The target is an S24 family peptidase from Parabacteroides.

Target sequence: MKTNFEDIREAGYCYAAFRVVGDSMDNGLRDSFEDGDKLLVLPVSIEELKEGQSGFWVLEVGSSILFKQITKYDRGSETIVCHSLNPNYKDISVSVGQINKAYRVVQRRSKHTLYPAYEDI

Starting minibinder sequence: NKKIRKLFINSVFDLMFAESEKELNKLIEMLIDYIGEELGLNFSKKIKKKLFKLFKKVMKLVKKNGGMISEKDLDKYGDEFVKIIEEARN

All structures and binding changes described here are computed predictions, not experimental observations.

## Candidate 1: position 17

The edit is F to E at position 17, in the binder's first helix. The starting design has no reliable placement on the target, so the phenylalanine's contacts are unknown. Predicted affinity is compromised. The variant cannot be placed either, leaving no contacts to explain the result, and the start remains the running best.

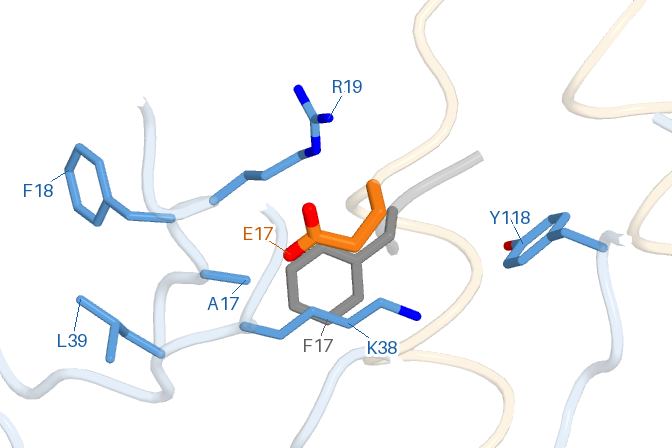
F to E at binder position 17, with the old side chain gray, the new one orange, and target residues including A17, F18 and K38 blue. The close-ups each come from a single predicted structure, whose polar contacts are dashed; only those that persist from model to model count as bonds in the text.

## Candidate 2: position 9

Next comes I to R at position 9, also in helix 1 and also without known contacts. Following this edit, the target is expected to be bound better than by the running best. A credible complex appears, with the arginine hydrogen-bonding to target Y15. Its long polar side chain may help locate the binder in a way isoleucine cannot. The edit is carried forward.

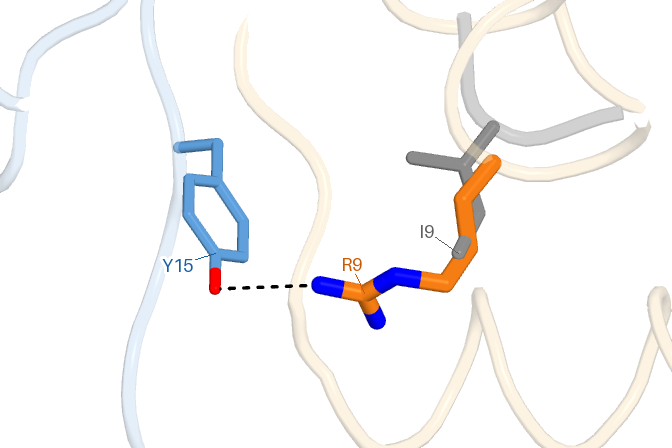
I to R at binder position 9, with target Y15.

## Candidate 3: position 14

D to A at position 14 replaces a helix 1 aspartate that forms a salt bridge with target R109 and rests against target Y118. Versus the running best, the variant is predicted to bind worse. It has no dependable placement, probably because alanine cannot pair with the target's positive charge.

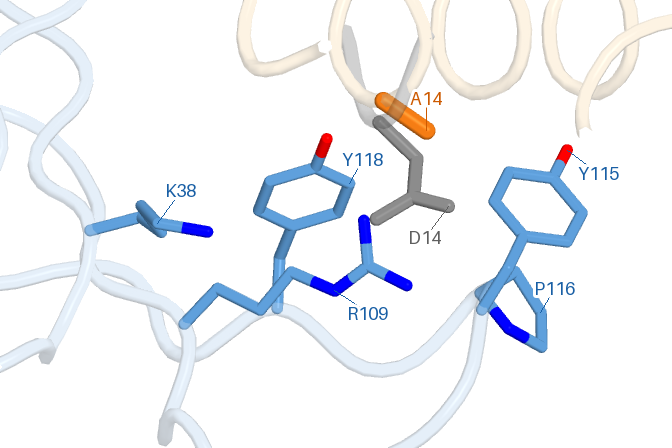
D to A at binder position 14, with target K38, R109 and Y118.

## Candidate 4: position 69

I to T at position 69 alters a binder loop residue whose backbone hydrogen-bonds to that of target Y15. Computed binding is down against the running best. Threonine keeps that bond and packs against Y15, while binder D14 gains contact with target Y115. However, binder R9 loses its hydrogen bond to target Y15, which may outweigh these gains.

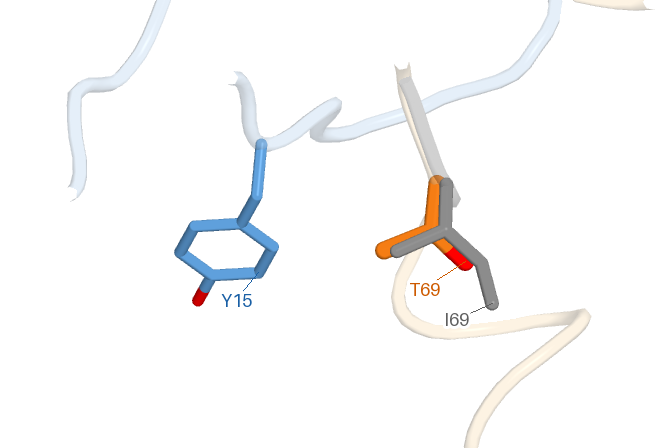
I to T at binder position 69, with target Y15.

## Candidate 5: position 71

E to W at position 71 falls in helix 4. The glutamate lies against target Y13 and Y15, pairing backbones with the former and hydrogen-bonding to the latter. The variant's modelled affinity comes out behind the running best. No convincing complex forms, suggesting that a bulky ring cannot stand in for the polar glutamate.

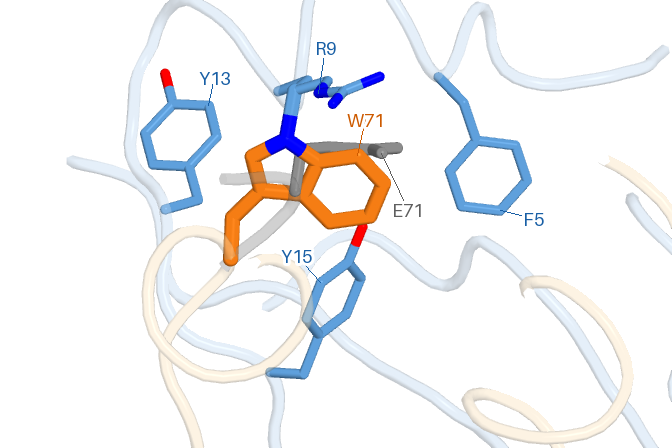
E to W at binder position 71, with target F5, R9, Y13 and Y15.

## Candidate 6: position 10

N to D at position 10 changes a helix 1 residue that only grazes target Y118. Predicted affinity is improved. The aspartate packs against target P116 and Y118 and hydrogen-bonds to the Y118 backbone. Binder K6 also bonds to that backbone, binder D14 adds a salt bridge to target K38, and binder M16 meets target A17. Packing is lost between binder F17 and target L39, and between binder E71 and target Y13.

A carboxylate accepts hydrogen bonds more strongly than an amide of similar size, which may seat this stretch of helix better. The edit joins binder R9 in the running best.

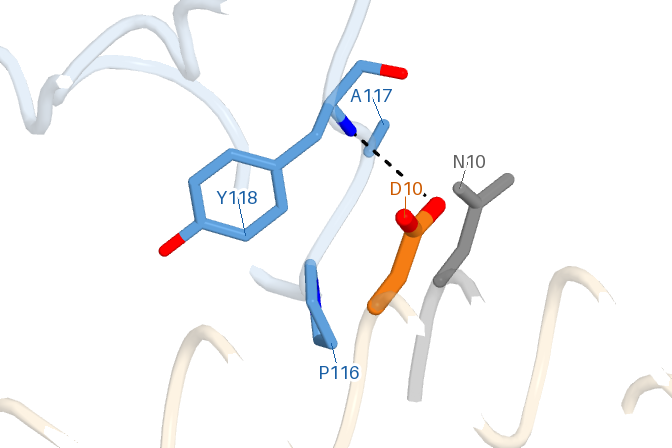
N to D at binder position 10, with target P116, A117 and Y118.

## Candidate 7: position 6

K to D at position 6 reverses the charge of the helix 1 lysine bonded to the backbone of target Y118. Following this edit, the target is expected to be bound worse. The aspartate finds no lasting partner. Binder D10 loses its backbone bond to target Y118, binder F13 its packing there, and binder D14 its bridge to target K38. Although binder F17 gains contacts, binder R9 now sits near the like-charged target R9. The lysine's reach seems to support a wider network.

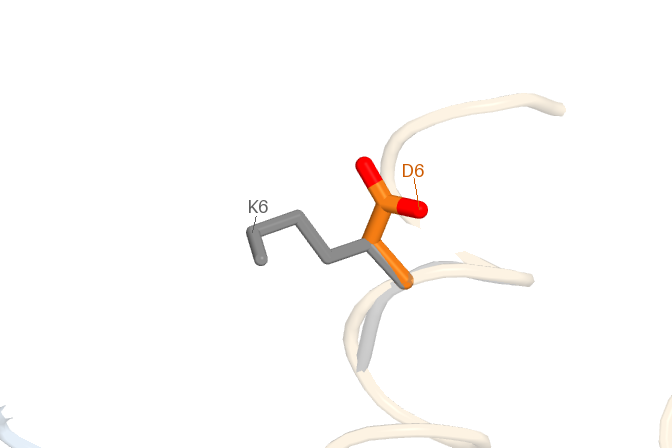
K to D at binder position 6, with the old binder overlaid on the new pose and no target residue near enough to draw.

## Candidate 8: position 69

I to W at position 69 returns to the loop residue that pairs backbones with target Y15. Versus the running best, this variant is predicted to bind far worse, and it cannot be placed reliably. Considering threonine too, isoleucine's moderate size and hydrophobicity may suit the loop's shape, even though its bond to the target uses only backbone.

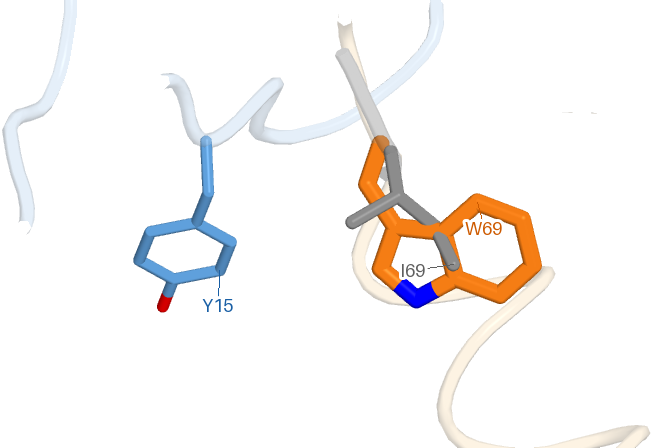
I to W at binder position 69, with target Y15.

## Candidate 9: position 13

F to E at position 13 replaces a helix 1 ring nestled against target Y15, L40 and Y118. Computed binding is sharply down against the running best, with no trustworthy complex. Burying a charge among these aromatic and aliphatic side chains is probably costly, because it must shed water with little compensation.

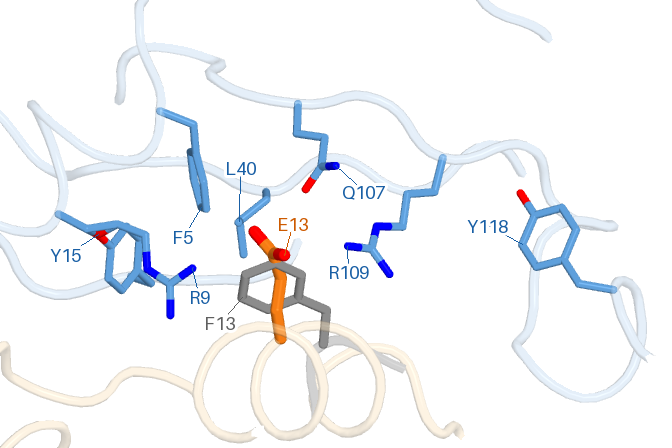
F to E at binder position 13, with target Y15, L40 and Y118.

## Candidate 10: position 10

D to M at position 10 exchanges the aspartate that contacts target P116 and Y118 and bonds to the latter's backbone. Modelled affinity comes out behind the running best. The binder shifts, and methionine merely brushes target Y115. Binder K6 loses its bond to target Y118, and binder D14 its contacts with target K38 and P116. As the comparison with asparagine suggests, a short, strong hydrogen-bond acceptor seems to suit this spot.

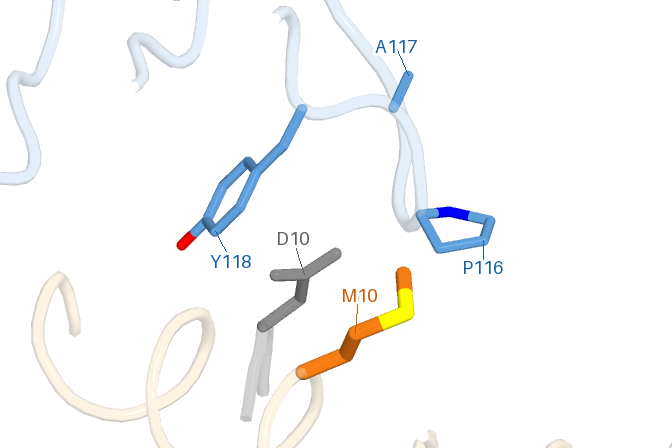
D to M at binder position 10, with target P116, A117 and Y118.

## Candidate 11: position 13

F to H at position 13 substitutes another ring for the one touching target Y15, L40 and Y118. Predicted affinity is severely compromised, and the binder's placement becomes uncertain. Histidine is smaller and more polar than phenylalanine, so aromatic character alone appears insufficient.

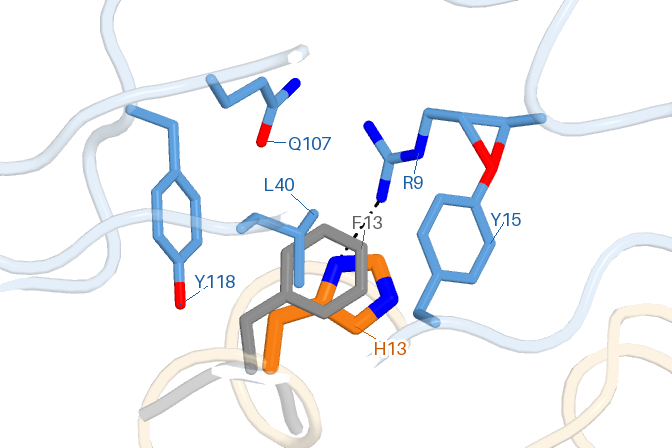
F to H at binder position 13, with target Y15, L40 and Y118.

## Candidate 12: position 9

R to L at position 9 replaces an arginine that by now only skims target Y15. Following this edit, the target is expected to be bound worse. Leucine makes no persistent contact. Binder E71 regains packing with target Y13, but binder K6 and D10 lose their hold on target Y118. The arginine may therefore help indirectly, positioning the helix as neither leucine nor isoleucine does.

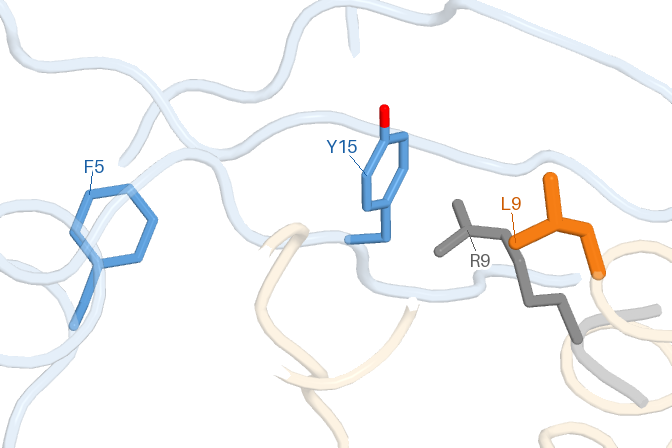
R to L at binder position 9, with target F5 and Y15.

## Candidate 13: position 67

G to A at position 67 adds a methyl group to a loop residue in glancing contact with target Y15 and A16. Versus the running best, the variant is predicted to bind far worse. Local contacts are unchanged and do not explain this, though binder K6 and D10 lose their bonds to target Y118. Perhaps the loop needs backbone angles that only glycine adopts easily.

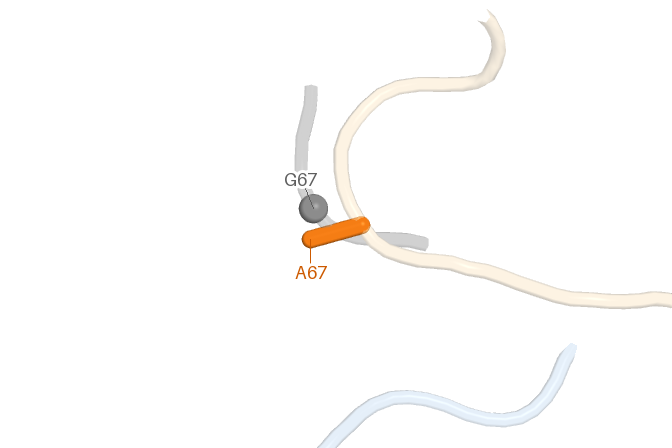
G to A at binder position 67, with no target residue near enough to draw.

## Candidate 14: position 14

D to E at position 14 lengthens an acid that bridges to target K38 and R109, rests on target P116 and hydrogen-bonds to target Y118. Computed binding is sharply up against the running best. Glutamate keeps all these contacts and adds packing against target R109, while binder F17 gains contact with target Y118. The extra methylene probably lets the charge reach its partners more comfortably. This edit is carried forward.

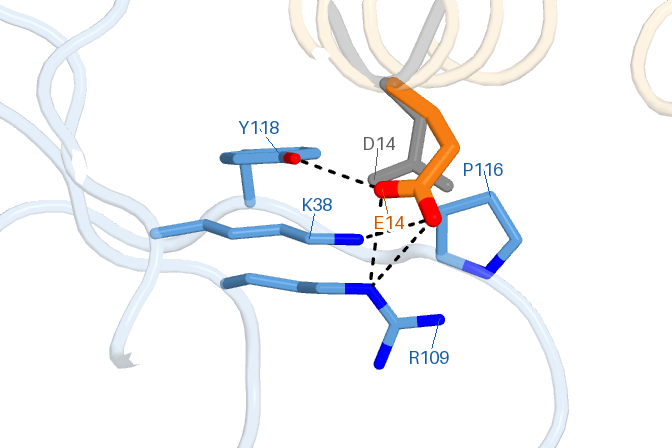
D to E at binder position 14, with target K38, R109, P116 and Y118.

## Candidate 15: position 71

E to I at position 71 exchanges the glutamate that packs and hydrogen-bonds with target Y13 and Y15. Modelled affinity comes out far behind the running best. Isoleucine keeps the backbone bond to target Y13 and lies against target I8, R9 and Y15, but lacks the Y13 packing and the Y15 hydrogen bond. As with tryptophan, hydrophobic surface seems a poor substitute for that polar interaction.

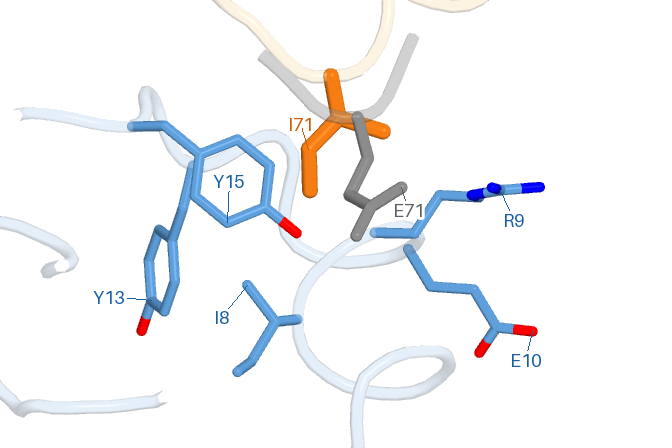
E to I at binder position 71, with target I8, R9, Y13 and Y15.

## Candidate 16: position 14

E to Y at position 14 replaces the glutamate that pairs with target K38 and R109 and contacts target P116 and Y118. Predicted affinity is heavily compromised. Tyrosine leans on target R109 and Y115 and bonds to the backbone of target L114, but both salt bridges vanish. Binder R9 and F13 gain hydrogen bonds while binder K6 and D10 lose theirs. Together with alanine, this points to a need for negative charge.

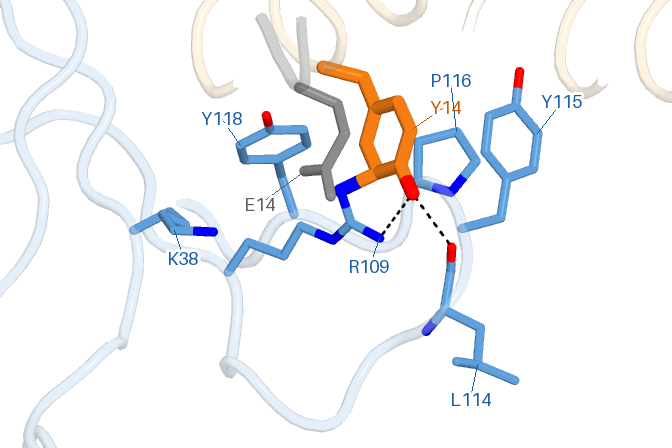
E to Y at binder position 14, with target K38, R109, L114 and Y115.

## Candidate 17: position 37

E to P at position 37 alters a helix 2 residue in faint contact with target Y115. Following this edit, the target is expected to be bound about as well as by the running best. Proline has no regular target partner, suggesting that this position contributes little. The edit is not kept.

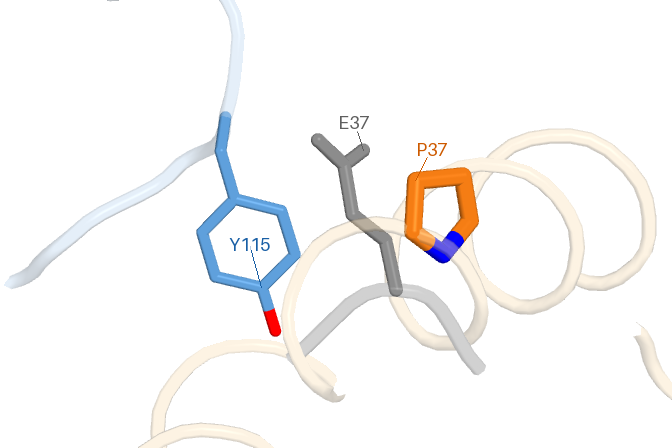
E to P at binder position 37, with target Y115.

## Candidate 18: position 13

F to Y at position 13 adds a hydroxyl to the ring lying against target Y15, L40 and Y118. Versus the running best, the variant is predicted to bind far worse. Tyrosine still touches target L40 and Y118 but leaves Y15, and binder D10 loses its bond to the target Y118 backbone. As with glutamate and histidine, added polarity seems unwelcome, and the hydroxyl may also crowd the site.

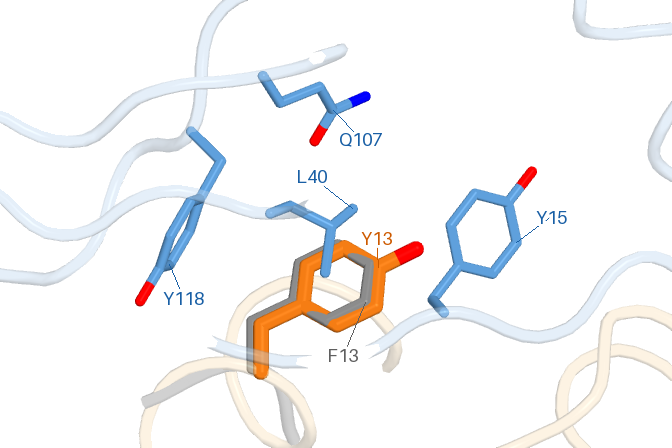
F to Y at binder position 13, with target Y15, L40, Q107 and Y118.

## What the predictions favor

The overall best is candidate 14, which combines I to R at position 9, N to D at position 10 and D to E at position 14. It has a confidently modelled interface and is predicted to bind far better than the start.

Final sequence: NKKIRKLFRDSVFELMFAESEKELNKLIEMLIDYIGEELGLNFSKKIKKKLFKLFKKVMKLVKKNGGMISEKDLDKYGDEFVKIIEEARN

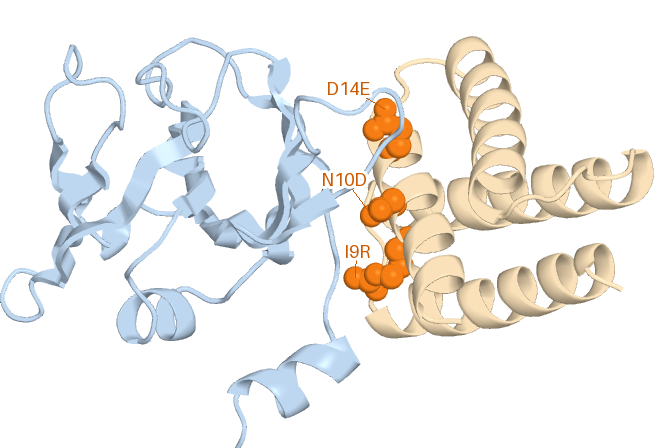
The final complex, with the target pale blue, the binder pale orange and side chains that differ from the start as orange spheres.

The predictions favor a first helix that combines nonpolar packing with well-placed charges. Binder position 13 prefers phenylalanine against target Y15, L40 and Y118, while binder F17 covers target A17 to R19, K38 and Y118. Position 14 prefers an acid, especially glutamate, for target K38 and R109. Binder K6 and D10 hold the backbone of target Y118, apparently supported by binder R9.

Along target Y13 to A16, the predictions favor keeping binder G67, I69 and E71: a loop glycine, a medium-sized hydrophobic residue and a hydrogen-bonding acid. Binder M16, L31, Y34, M68 and L74 add packing, though no candidate tests them.

The predictions disfavor polar groups at binder positions 13 and 17, charge reversal at 6, hydrophobic replacements at 9, 10, 14 and 71, and added bulk at 67 or 69.